The starting design is a 90-residue helical minibinder that lays its second helix and the following loop against thiamine phosphate synthase from Ruminococcus.

Target sequence: MKRICVTNRLLCQEDFLSRVQKIAAAGADAILLREKDLSETQYAILAKQVQEICLLYNVSLLLNSFWQTAATMHLPVQLPMPQFQKLSSADRQEIPAVGVSVHSIAEAHYAQAHHADWLIAGHIFPTACKPDLPPRGIPFLQQICDAVSIPVYAIGGITAEQQECIQAAGASGCCVMSQWMTCANPQTELQKWRNFS

Starting design: MSQEELEERLRELKALVEAGELSDEELYRAAMDLYIAVANAFTAVAMRRGGKAGGRERRRMARIMAFAERAIAYLQRLLRRLARRIARQR

Computed backbone of the complex, before any changes:
Amino acid sequence: MKRICVTNRLLCQEDFLSRVQKIAAAGADAILLREKDLSETQYAILAKQVQEICLLYNVSLLLNSFWQTAATMHLPVQLPMPQFQKLSSADRQEIPAVGVSVHSIAEAHYAQAHHADWLIAGHIFPTACKPDLPPRGIPFLQQICDAVSIPVYAIGGITAEQQECIQAAGASGCCVMSQWMTCANPQTELQKWRNFS
Amino acid sequence: MSQEELEERLRELKALVEAGELSDEELYRAAMDLYIAVANAFTAVAMRRGGKAGGRERRRMARIMAFAERAIAYLQRLLRRLARRIARQR
């Protein structure tokens, strides 16, 4: 089961690229570069720097929201549903792979019918990052996984102890943000997750 | 980019390494460009493998992954060697 680090540099108590390097060295399966406050120019500069780290440690890099940057860099991109719906067929062909963030069974069906390559479904459990958003729980995750044939990754409030139930629901992996952006020692923290791959 | 295209580029790079006509810096750039292309192809397939693909498609993805793993291993060794040679010259 894949372990995806979702970035948020505003949570980091140290230099962001230093944090990314520690997470890559600790053996994350992928890094999803999610930095929502940047302009596309700023994001592209950061993405190039993060790509260099990911290449050094052989970690997969996924971009978020900035599909034009992803097309230029030839990288996969994760998109929210409104952006995915607006993406033309011609533009879609310029992107090597597109994942879609979904919050309902209807969105999961739509995304697969329109050729999304994977889904990120959330939020599954309570999380401090989204305190106002009610968690959907394992039954929702299982419903999404049953509804589609493409991979589903779970996000929101996931801890290492919950990996077995996430896998049993049919998920191909999980996304973690605050735990890995803020923990004292990424090496020790990510080692809690290795037992399920 | 297709696996066939990446395989051809790798054969061409290996020929350039054997020919000895390019500088270490030129070889490093060519190797890095190919490494990025292979790493990106690996990422796209790795993210798709978790689904409910049929047996034929699953075998195809496994072949791409196996190629990418071998290519990355070769390119990492080549890039490391070239980087050491370039550093000694500076």

The interface runs from binder Y35 and I36, resting on target L55, to the binder loop beside target S149. All structures and effects described here are computed predictions, not measurements.

## Variant 1: I72L

Does I72L bind the target more tightly than the running best, currently the starting design?

Prediction: No, less tightly. Binder I72, in the third helix, only grazes target N58, and the leucine variant cannot be placed reliably. So faint a contact does not explain the loss.

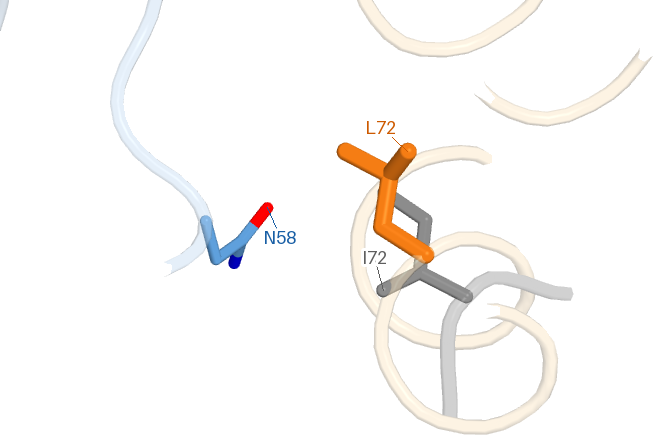
I72L beside target N58, with the old side chain gray, the new one orange and the target blue. Each close-up shows one of several predicted models, with close polar atoms joined by dashes; the discussion ignores those that don't recur across predictions.

## Variant 2: M47Q

I need a binder at least as good as the running best. Does M47Q clear that bar?

Prediction: No, it falls far short. Binder M47 nestles against target strand residues L62, W118 and Y153, and its backbone hydrogen-bonds to Y153. The variant's pose is uncertain, but a polar amide probably suits this hydrophobic patch poorly.

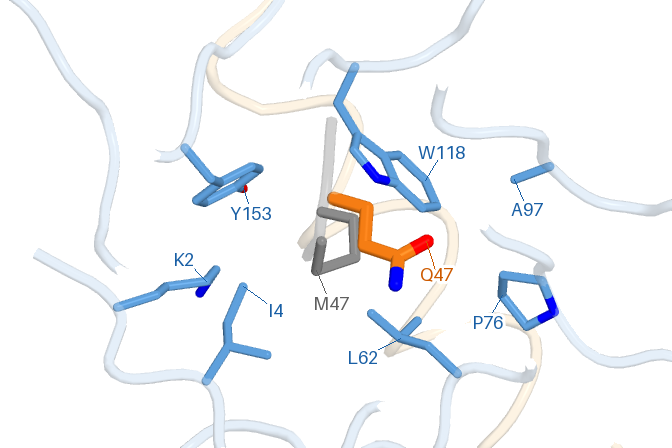
M47Q overlaid on the earlier pose, near target L62, W118 and Y153.

## Variant 3: K52S

Rank K52S against the running best: which binds more strongly?

Prediction: The running best does. Binder K52, in the loop, hydrogen-bonds to the backbone of target C145 and V148 and pairs backbones with S149. The variant has no dependable pose; serine is presumably too short to replace lysine's side-chain bonds.

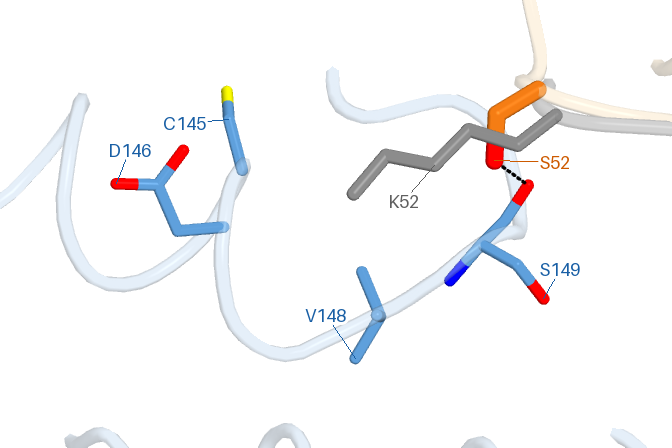
K52S with target C145, D146, V148 and S149.

## Variant 4: G50V

Assume G50V is introduced. Is binding expected to drop?

Prediction: Yes, sharply. The backbone of binder G50 hydrogen-bonds to target S172, and with valine the docking becomes uncertain. Glycine may permit a loop shape or close approach that a branched side chain cannot.

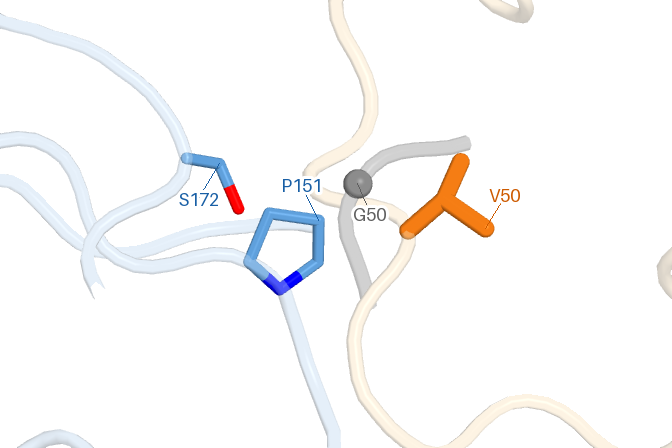
G50V overlaid on the earlier pose, beside target P151 and S172.

## Variant 5: F42R

Would F42R bind better or worse than the running best?

Prediction: Far better. Binder F42, in the second helix, merely brushes target S60, whereas arginine hydrogen-bonds to both the side chain and backbone of target N58. A long hydrogen-bond donor seems to suit this polar loop residue. F42R is carried forward.

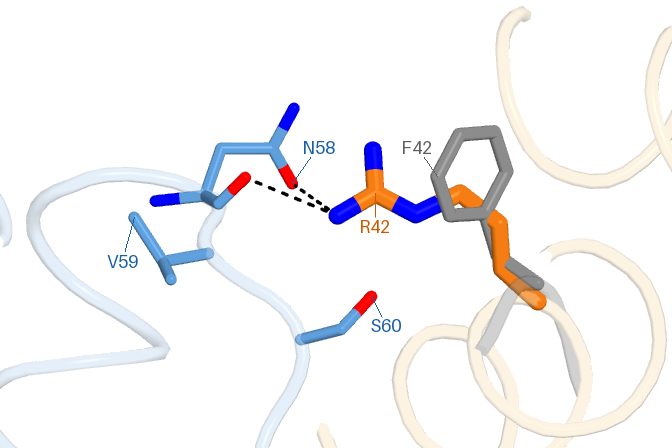
F42R with target N58, V59 and S60.

## Variant 6: A46K

What's the verdict on A46K?

Prediction: Unfavourable, with weaker binding. Binder A46 hardly reaches target K2 and Y153. Lysine lies against K2 and adds hydrogen bonds with K2 and the backbone of target D29, but bringing positive charges together may cost more than these repay.

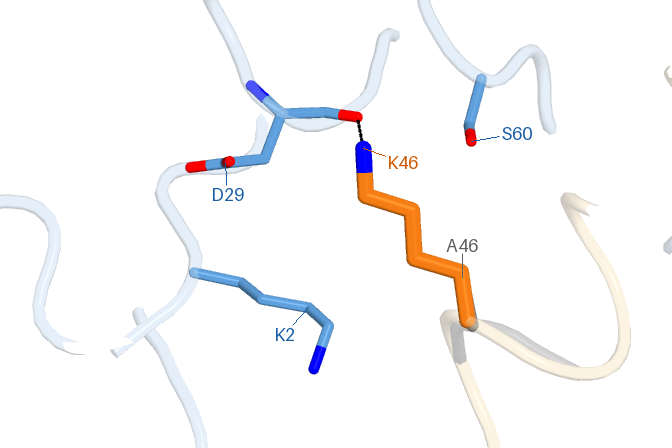
A46K with target K2, D29 and S60.

## Variant 7: T43F

Does T43F bind more tightly than the running best?

Prediction: No, much less tightly. Binder T43 hydrogen-bonds to target S60 and fits against S60 and P76. No reliable pose emerges for phenylalanine, which lacks the hydroxyl and is probably too bulky here.

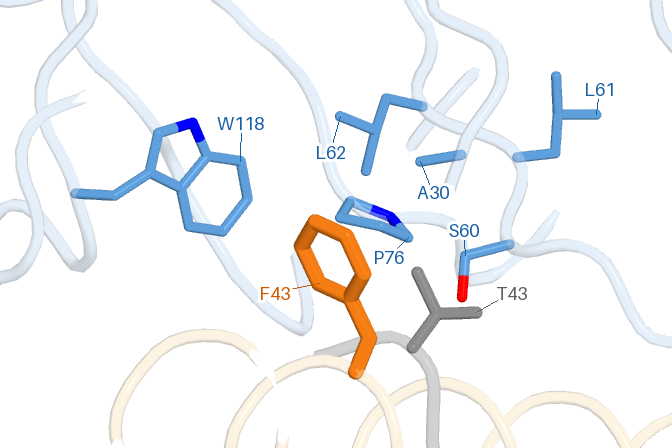
T43F among target S60, L61, L62 and P76.

## Variant 8: A53T

Is A53T at least as good as the running best?

Prediction: Yes, it matches it. Binder A53, in the loop, skims target S149, and threonine makes no lasting contact, suggesting that the position contributes little. Alanine stays.

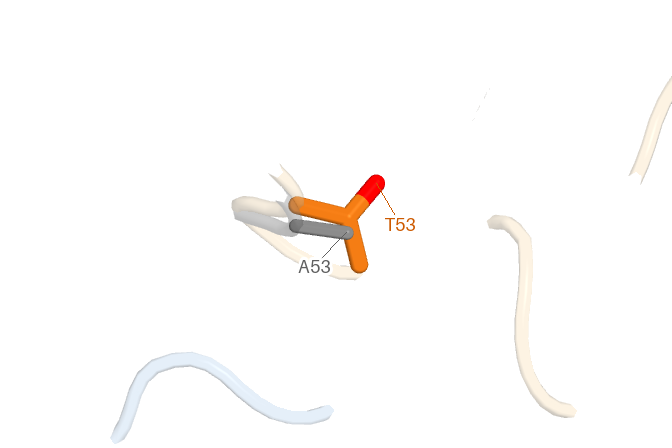
A53T, with no target residue close enough to draw.

## Variant 9: R48E

Which binds more strongly, R48E or the running best?

Prediction: The running best, by a wide margin. Binder R48 rests against target D117, an acidic loop residue. Glutamate puts another negative charge beside it, making repulsion the likely cause.

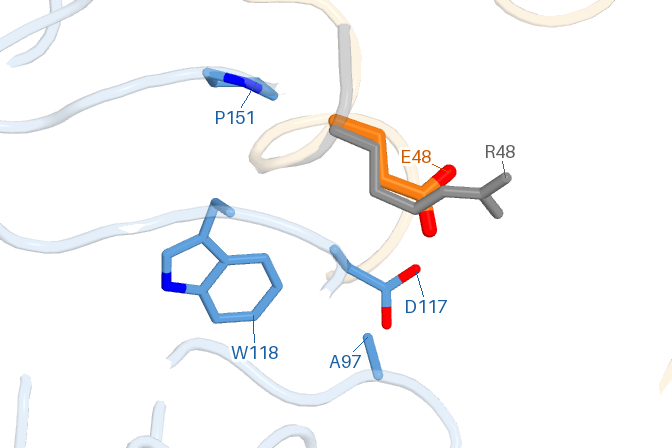
R48E with target A97, D117, W118 and P151.

## Variant 10: K52E

Suppose K52E is introduced. Is binding expected to drop?

Prediction: Yes, it drops. Binder E52 keeps the packing and backbone pairing with target S149 but loses the bonds to C145 and V148. Together with K52S, this suggests that those backbone carbonyls need a long donor, which glutamate is not.

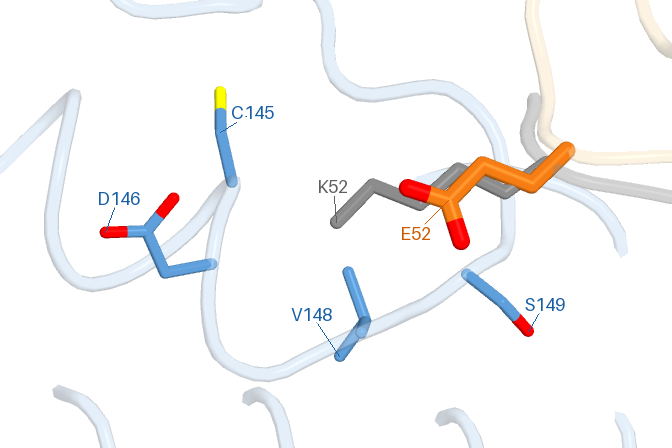
K52E with target C145, D146, V148 and S149.

## Variant 11: I72K

Would I72K bind better or worse than the running best?

Prediction: Neither; about the same. Binder K72 leans on target N58 and hydrogen-bonds to it, where isoleucine scarcely touches. Meanwhile binder R42 loses its bond to the N58 backbone. With no net gain, isoleucine stays.

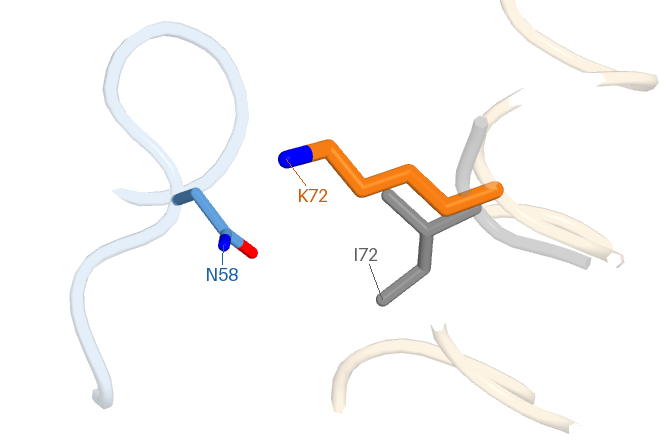
I72K beside target N58.

## Variant 12: E69D

What's the verdict on E69D?

Prediction: Neutral, with binding unchanged. Neither acid holds a target contact from this third-helix position, and E69 stays. Binder R42 loses its bond to the target N58 backbone even here, as in variants 6 and 8 to 11, so that loss says little about outcomes.

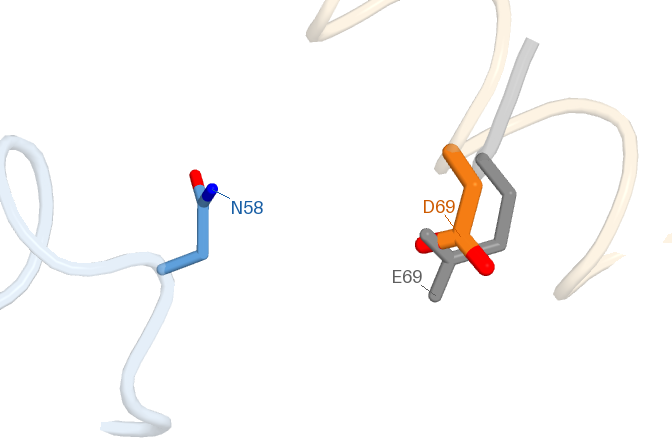
E69D with target N58.

## Variant 13: A46E

Does A46E bind more tightly than the running best?

Prediction: No, just as tightly. Binder E46 turns alanine's glancing contact with target K2 into packing and a salt bridge. Opposite charge fares better than the like charge of A46K, but perhaps only repays the cost of shedding water. Alanine stays.

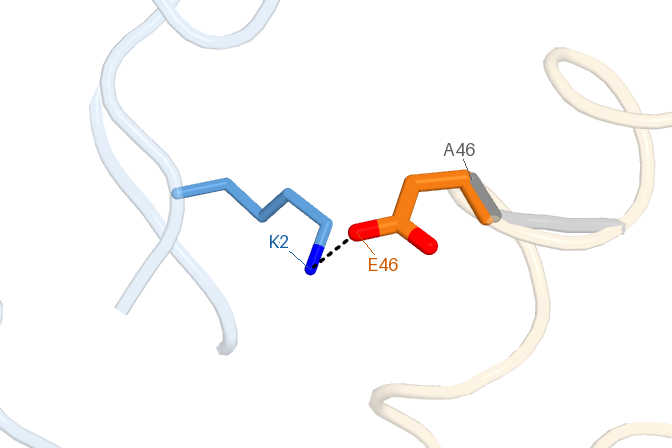
A46E beside target K2.

## Variant 14: A44I

I need to at least match the running best. Does A44I clear that bar?

Prediction: Yes, and surpasses it. Binder A44 barely reaches target P76, P96 and A97, while isoleucine sits snugly against them, probably filling a nonpolar gap. Nearby, binder R48 shifts its packing from target D117 to W118, and binder N40 stops leaning on target H74. A44I is carried forward.

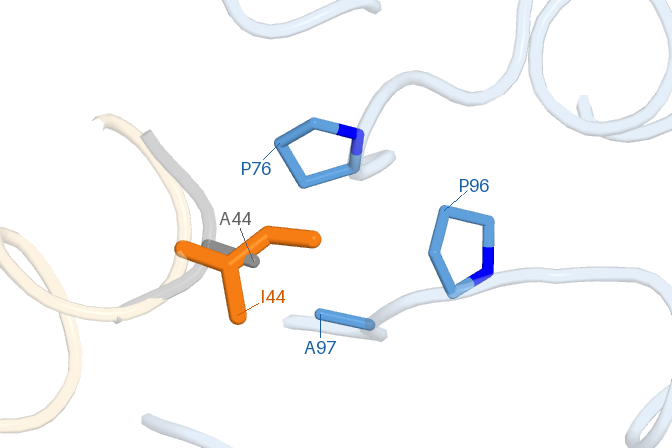
A44I with target P76, P96 and A97.

## Variant 15: T43S

Rank T43S against the running best: which binds more strongly?

Prediction: Neither; they look equivalent. Binder S43 still touches target S60, gives up P76, and hydrogen-bonds to the L61 backbone instead of S60. Set beside T43F, this suggests that a small hydroxyl-bearing residue suffices. Threonine stays.

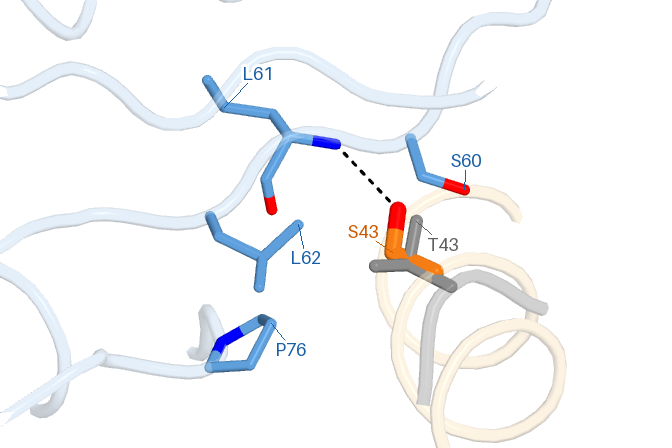
T43S with target S60, L61, L62 and P76.

## Variant 16: R48E

Assume R48E is introduced with I44 now in place. Is binding expected to drop?

Prediction: Yes, it drops. Here binder R48 forms a salt bridge with target D117 and lies against W118. Glutamate gives up both and again sets like charges side by side.

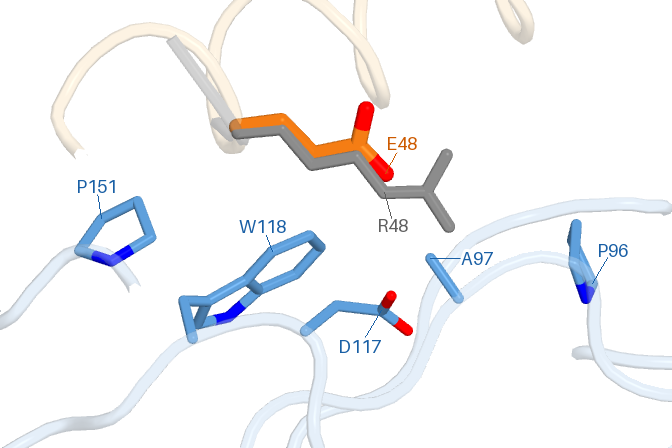
R48E with target P96, A97, D117 and W118.

## Variant 17: Y35H

Would Y35H bind better or worse than the running best?

Prediction: Better. Binder H35 keeps tyrosine's packing against target L55 but loses its hydrogen bond to that backbone, which binder Q76 now bonds to instead. The smaller ring may make room for this third-helix contact. Y35H is carried forward.

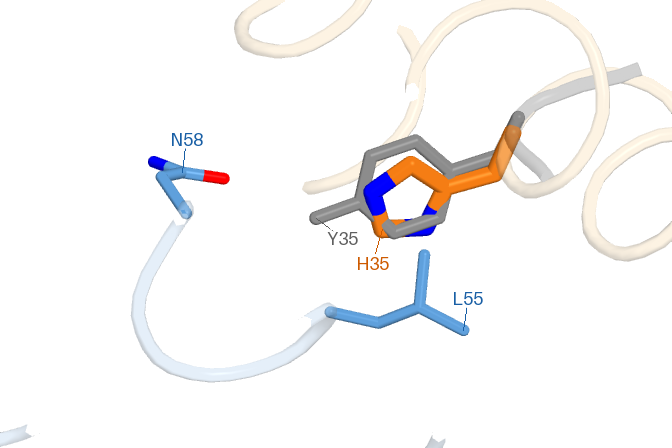
Y35H with target L55 and N58.

## Variant 18: I44V

What's the verdict on I44V?

Prediction: Neutral; binding holds level. Binder V44 keeps contact with target P76 and A97 but not P96, so a shorter branched side chain apparently fills enough of the gap. Isoleucine stays.

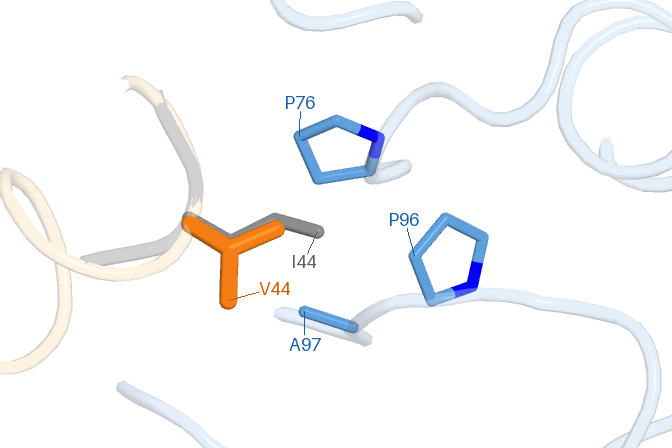
I44V with target P76, P96 and A97.

## What this target wants

The best design overall is Y35H+F42R+A44I, predicted to bind far better than the start, with a confidently modelled interface.

Final design: MSQEELEERLRELKALVEAGELSDEELYRAAMDLHIAVANARTIVAMRRGGKAGGRERRRMARIMAFAERAIAYLQRLLRRLARRIARQR

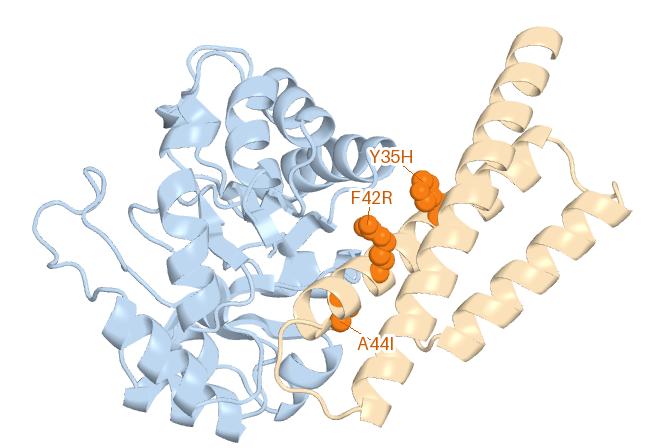
The final complex, with the target pale blue, the binder pale orange and the Y35H+F42R+A44I side chains as orange spheres.

The predictions favor a hydrophobic centre on the binder's second helix: methionine at 47 against target I4, L62, W118 and Y153, and isoleucine or valine at 44 against target P76 and A97. Around it, they favor threonine or serine at 43, arginine at 42 reaching target N58, and arginine at 48 paired with target D117. At one end, histidine at 35 joins binder I36 on target L55, with binder N40 bonding to the backbone of target M73 and H74, though no substitution tests 36 or 40. At the other end, the loop does best with glycine at 50 and lysine at 52.

The predictions weigh most heavily against glutamine at 47, a bulky ring at 43, valine at 50 and negative charge at 48. They also disfavor lysine at 46, serine or glutamate at 52, and leucine at 72. New polar contacts from 46 or 72 bring no predicted gain.